Biochemist: The target is a histidine kinase from an Actinomycetes bacterium, possibly a single domain of it: MIEQSPVEEFDAELNRVVTRLRTIALAKLPDIAAPVEQLTTELLRLCSNFGDPAPPSLPSYELRASGDVVMVLATDARNAARDDQQVQEITAALTAARRALP

The starting minibinder is: METLRAFQGIYIDKETGEPFYMLIVRNKKKGEYDIMNAKIDIEKLNAKLVSKNISEDGTSALYEFEITEEELKKIQ

Here is the predicted structure of the unmutated complex.
Amino acid sequence: MIEQSPVEEFDAELNRVVTRLRTIALAKLPDIAAPVEQLTTELLRLCSNFGDPAPPSLPSYELRASGDVVMVLATDARNAARDDQQVQEITAALTAARRALP
Amino acid sequence: METLRAFQGIYIDKETGEPFYMLIVRNKKKGEYDIMNAKIDIEKLNAKLVSKNISEDGTSALYEFEITEEELKKIQ
Repeated sequence: MIEQSPVEEFDAELNRVVTRLRTIALAKLPDIAAPVEQLTTELLRLCSNFGDPAPPSLPSYELRASGDVVMVLATDARNAARDDQQVQEITAALTAARRALP
Repeated sequence: METLRAFQGIYIDKETGEPFYMLIVRNKKKGEYDIMNAKIDIEKLNAKLVSKNISEDGTSALYEFEITEEELKKIQ
């Protein structure tokens, strides 16, 4: 696919981030904590801004589940998004996280 | 008779072979997420499976389902 819609770009970037989080070695989980916290906080903020109220932060969870947590939050934000610009905001958050992950 | 979105995560630790379970429940009316270390048996509950996402190496899976709040109380 050479040209992609905003939704296709979102799907691709989400898959990259989730796959990275699912494949990181258990011993390296402390290295992802900050980027994951930044990402989940931004996804919650975006979801609320798009009109689907979400809390400012999540309850605690084990970081080995972070890929699925990100998938859930990104999917909720995507479902709340009303136009291509809002979808692109979610993708930008995912890209920033991908670049910050070890 | 409120239905909730729920997600069951199942993870196999590649080093120990032991499973780890997570349940995420989204309550859109309250604007909340609940996250807990719990396994549910979807076959024993009145829940509707919406999707499943399984990793390429088969060591993790995320199941999305719809379940009533009343039915969810049975696993607590």

Structural biologist: All structures and effects on binding here are computed predictions, and none has been measured.

Biochemist: What happens with binder Phe20 to Asp, Lys28 to Leu and Gly31 to Phe?

Structural biologist: That candidate scores far below the start, and no reliable complex is predicted. Phe20, on strand 2, originally rests against target Glu62 and Arg64, while loop residue Lys28 pairs with target Asp52. Putting an acid near Glu62 and removing a salt bridge could both hurt, but their effects can't be separated.

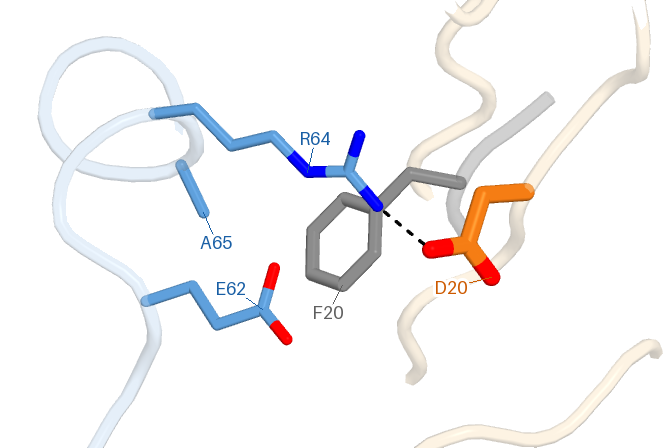
Phe20 to Asp, with the old side chain gray, the new one orange, and target Glu62, Arg64 and Ala65 blue. Each close-up shows one of several predicted models, with close polar atoms joined by dashes; only those that persist from model to model count as bonds in the text.

Biochemist: What about Arg5 to Met with Arg26 to Met?

Structural biologist: It scores below the start. Arg5, on strand 1, forms a salt bridge with target Asp76. Arg26, on strand 2, bridges target Asp52 and Asp76 and hydrogen-bonds to the Pro53 backbone. Met5 makes no lasting contact and Met26 only lies against target Val72 and Asp76, suggesting that this acidic patch prefers positive partners.

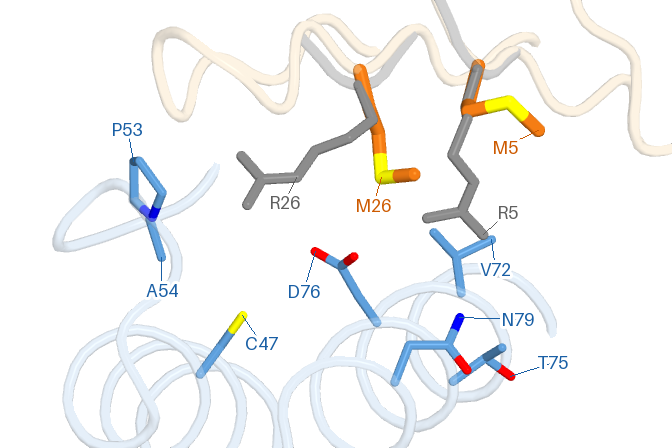
Arg26 to Met and Arg5 to Met, with target Pro53, Val72 and Asp76.

Biochemist: And Phe7 to Leu, Arg26 to Tyr and Ala61 to Ser?

Structural biologist: This also scores below the start. Leu7 still meets target Val72, and position 61 has little contact to lose. Tyr26 keeps the hydrogen bond to target Pro53 but neither salt bridge, so the missing charge is a plausible cause.

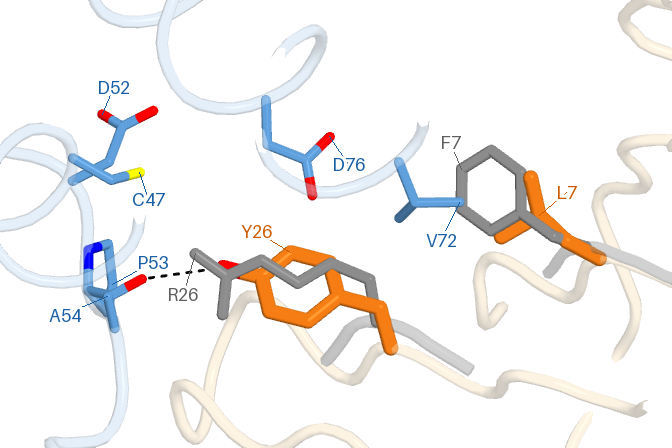
Arg26 to Tyr and Phe7 to Leu, with target Asp52, Pro53, Val72 and Asp76.

Biochemist: How do Tyr11 to Phe and Tyr33 to His fare?

Structural biologist: They score far below the start, with no dependable binding arrangement. Tyr11 originally hydrogen-bonds to target Asp68, which a phenylalanine side chain cannot do. Tyr33, on strand 3, sits among target Leu44, Pro55, Leu58 and Leu73 and hydrogen-bonds to Asp76. The smaller, more polar histidine may fill that pocket poorly.

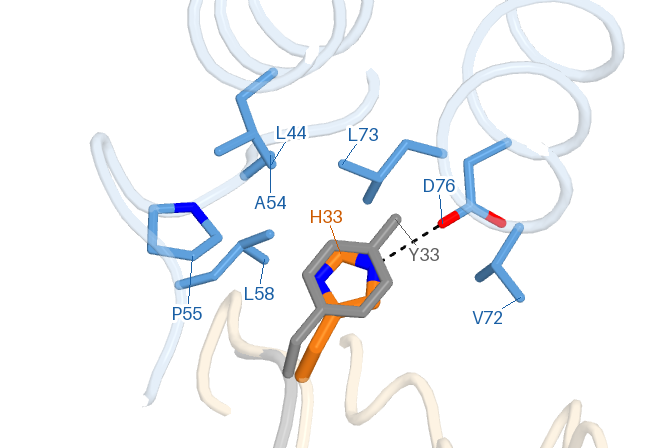
Tyr33 to His, with target Leu44, Pro55, Leu58, Leu73 and Asp76.

Biochemist: What about Arg5 to Tyr, Lys28 to Asn and Gly31 to Tyr?

Structural biologist: The candidate scores far below the start and can't be placed with confidence. The charges that pair with target Asp76 and Asp52 are removed from positions 5 and 28. A ring replacing Gly31 might also crowd the target loop from Pro53 to Pro55.

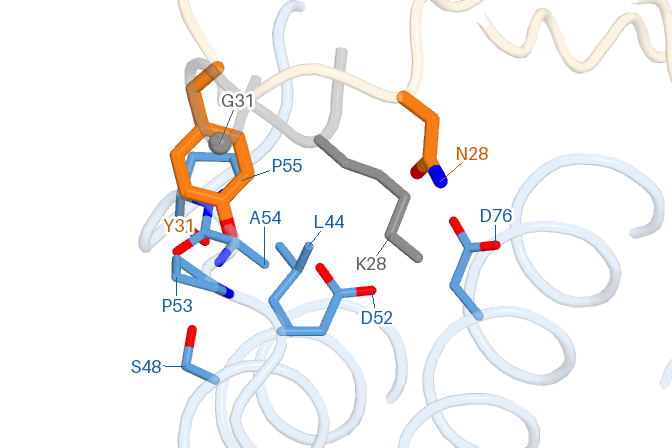
Gly31 to Tyr and Lys28 to Asn, laid onto the earlier design's pose, with target Asp52, Pro53, Ala54 and Pro55.

Biochemist: And Met22 to Thr with Lys28 to Arg?

Structural biologist: This scores above the start and becomes the best design so far, so both mutations carry forward. On strand 2, Thr22 keeps methionine's contact with target Ala65 but gives up Val69, while binder Ile24 gains target Asp68. Arg28 preserves the salt bridge to target Asp52. These modest changes don't clearly explain the gain.

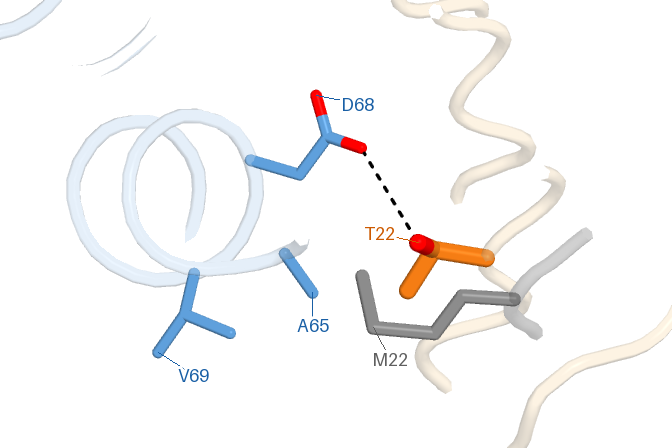
Met22 to Thr, with target Ala65, Asp68 and Val69.

Biochemist: What do Gly9 to Phe, Ala61 to Thr and Leu62 to Met do?

Structural biologist: They score about level with the best design so far and aren't kept. Phe9, on strand 1, covers target Asp68, Met71 and Val72, where glycine offers almost nothing. However, Met62 only grazes target Met71, binder Arg5 loses its salt bridge, and binder Asn53 and Ser60 lose contacts with target Arg22. Gains and losses may cancel.

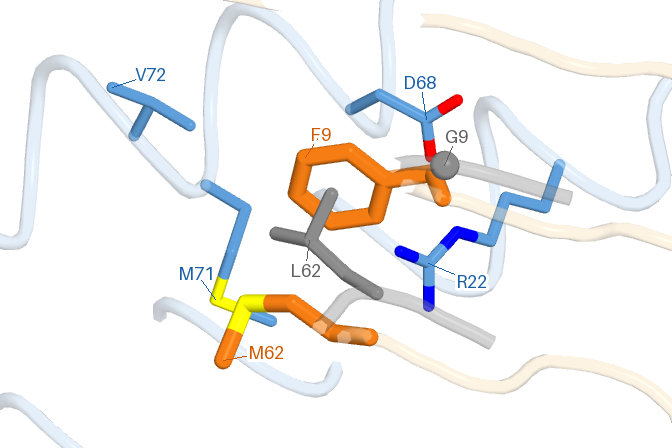
Gly9 to Phe and Leu62 to Met, with target Arg22, Asp68, Met71 and Val72.

Biochemist: How about Ile35 to Gln with Leu62 to Met?

Structural biologist: That scores far below the best design so far. Ile35, on strand 3, nestles against target Leu58, Pro59 and Tyr61, whereas polar Gln35 merely skims the surface. Met62 retains leucine's contacts here, so lost hydrophobic packing at 35 is the likelier cause.

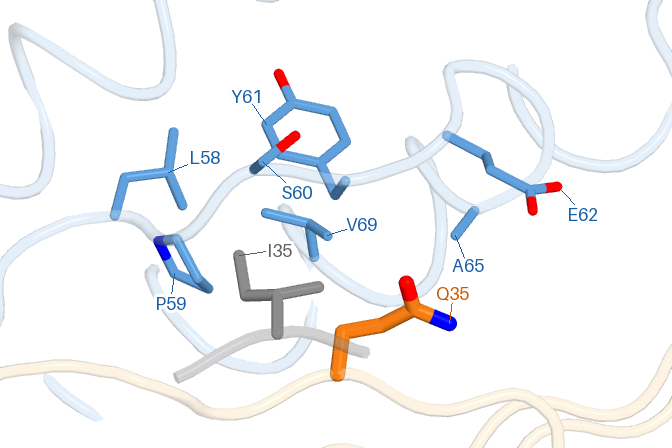
Ile35 to Gln, with target Leu58, Pro59 and Tyr61.

Biochemist: And Thr22 to Tyr with Ser60 to Glu?

Structural biologist: The pair scores below the best design so far. Tyr22 reaches only target Ala65, as threonine does, and binder Phe20 loses its contact there. Glu60, on strand 5, gains a salt bridge with target Arg22 but sits near target Asp68, where repulsion may offset the benefit.

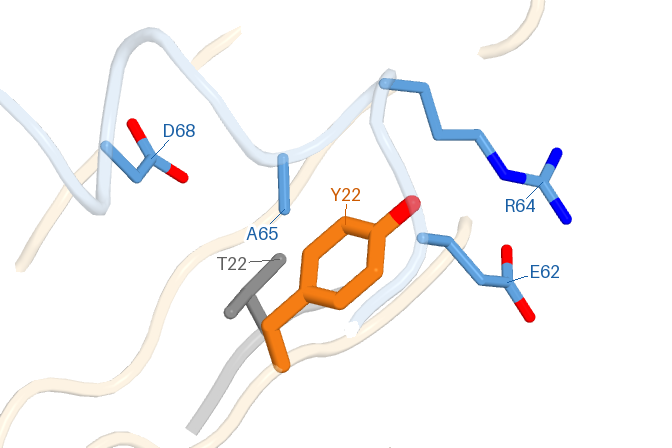
Thr22 to Tyr, with target Glu62, Arg64, Ala65 and Asp68.

Biochemist: What comes of Phe20 to Tyr and Tyr33 to Ala?

Structural biologist: They score below the best design so far. Tyr20 keeps its packing and adds a hydrogen bond to target Glu62. Ala33, though, leaves the leucine-lined pocket largely empty and loses the hydrogen bond to target Asp76, which probably matters more.

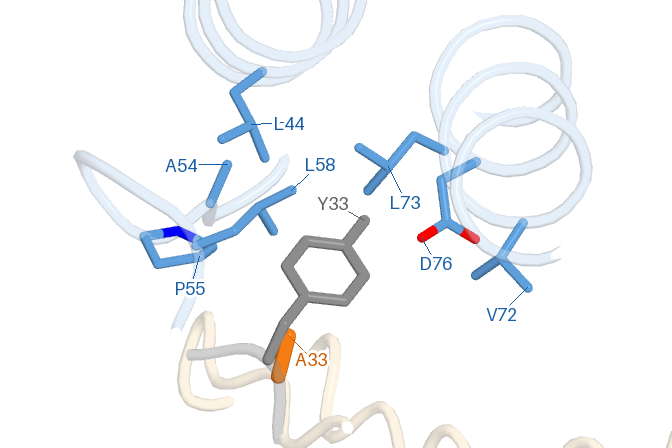
Tyr33 to Ala, with target Leu44, Pro55, Leu58, Leu73 and Asp76.

Biochemist: What about Phe7 to Ile and Thr16 to Tyr?

Structural biologist: This candidate scores below the best design so far. Ile7 still touches target Val72, and loop position 16 has no stable contact either way. Target Arg22 trades a hydrogen bond with binder Asn53 for contacts with binder Tyr11. The contacts offer no clear explanation.

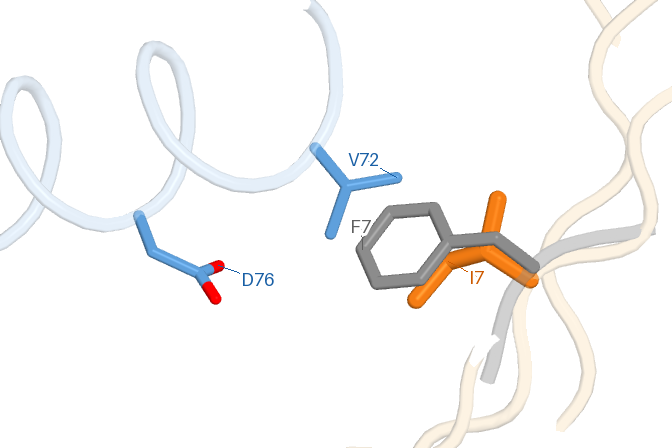
Phe7 to Ile, with target Val72 and Asp76.

Biochemist: And Phe7 to Tyr with Gly31 to Asn?

Structural biologist: It scores above the best design so far, and both mutations are kept. Tyr7 holds a ring against target Val72. Asn31, on strand 3, settles onto target Ala54 and Pro55, which glycine hardly reaches. Binder Glu15 also gains target Ala25 and the Leu26 backbone. The added contact may outweigh losing the binder's Arg5 salt bridge and Asn53 hydrogen bond, though neither mutation can be credited alone.

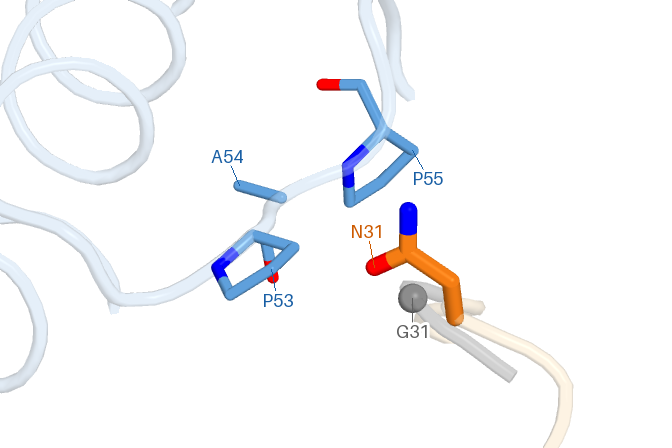
Gly31 to Asn, with target Pro53, Ala54 and Pro55.

Biochemist: How do Met1 to Pro, Gly9 to Phe and Tyr11 to Asn fare?

Structural biologist: Together they score above the best design so far, and all carry forward. Position 1 makes no lasting contact, while Phe9 again covers target Asp68, Met71 and Val72. Tyr11 by now only brushes the target, but Asn11 hydrogen-bonds to target Arg22 and Asp68. These strand 1 neighbors may complement each other, making up for the loss of binder Glu15's contacts and Ser60's hydrogen bond.

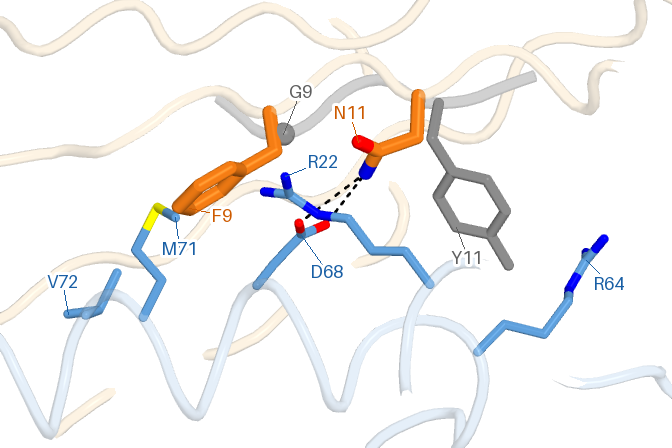
Tyr11 to Asn and Gly9 to Phe, with target Arg22, Asp68, Met71 and Val72.

Biochemist: What about Lys14 to Pro and Asp34 to Ser?

Structural biologist: They score roughly even with the best design so far, which stands. Neither position, in a loop and on strand 3 respectively, engages the target consistently before or after.

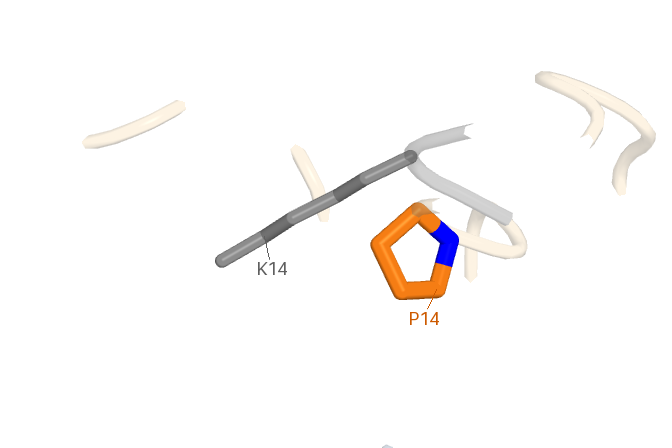
Lys14 to Pro, with no target residue close enough to draw.

Biochemist: And Phe9 to Val with Thr22 to Val?

Structural biologist: That scores far below the best design so far. Val9 touches target Asp68 but no longer Met71 or Val72. Val22 resembles threonine in shape but lacks the hydroxyl that by now hydrogen-bonds to target Asp68. Either loss could contribute.

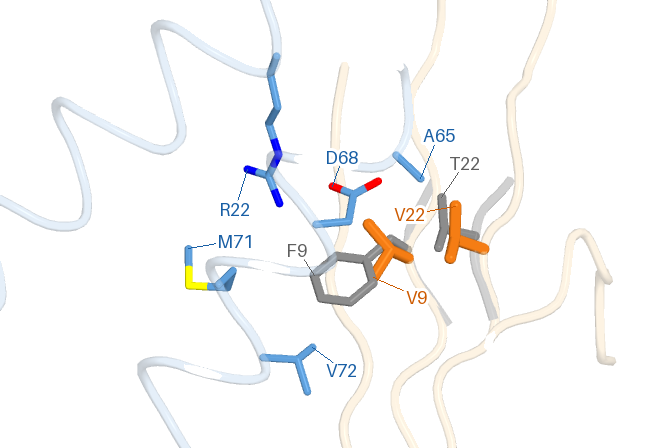
Phe9 to Val and Thr22 to Val, with target Ala65, Asp68, Met71 and Val72.

Biochemist: What happens with Leu62 to Met and Glu64 to Val?

Structural biologist: The candidate scores about the same as the best design so far and isn't kept. On strand 5, either side chain at 62 just grazes target Met71, and binder position 64 has no persistent contact.

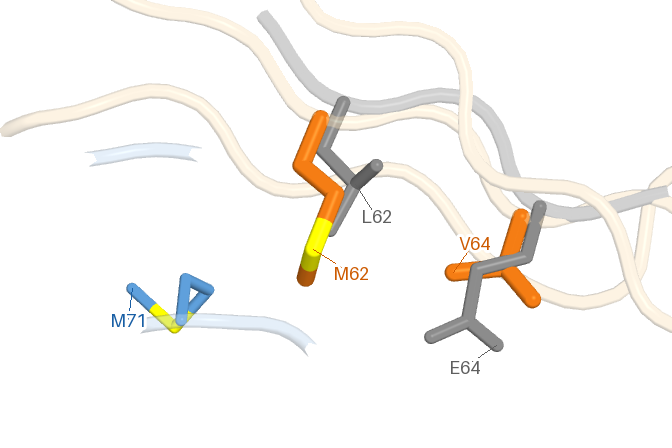
Leu62 to Met and Glu64 to Val, with target Met71.

Biochemist: Which design is best overall?

Structural biologist: The one carrying Pro1, Tyr7, Phe9, Asn11, Thr22, Arg28 and Asn31. It scores far above the start and has a confidently predicted interface: PETLRAYQFINIDKETGEPFYTLIVRNRKKNEYDIMNAKIDIEKLNAKLVSKNISEDGTSALYEFEITEEELKKIQ

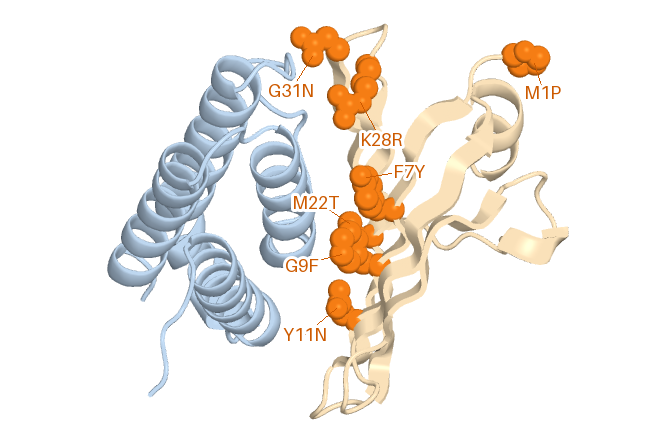
The final complex, with the target pale blue, the binder pale orange and side chains that differ from the start as orange spheres.

Biochemist: So what does this target want from a binder?

Structural biologist: The predictions favor a sheet with a hydrophobic center: rings at 7 and 9 and isoleucine at 24, together covering target Val69, Met71 and Val72. They favor Tyr33 in the target's leucine-lined pocket, Ile35 against target Leu58, Pro59 and Tyr61, and a ring at 20 beside target Glu62 and Arg64.

They also favor matched polar partners. Small hydrogen-bonding side chains at 11 and 22 serve target Asp68, with Asn11 also reaching target Arg22. Positive charges at 26 and 28 meet the target's Asp52 and Asp76 patch, and Asn31 fits against target Ala54 and Pro55.

Candidates score lower when they remove those charges, shrink 9 or 33, make 35 polar, put an aliphatic residue at 7, or place a ring at 31. Because the mutations come in groups, each of these preferences remains an inference.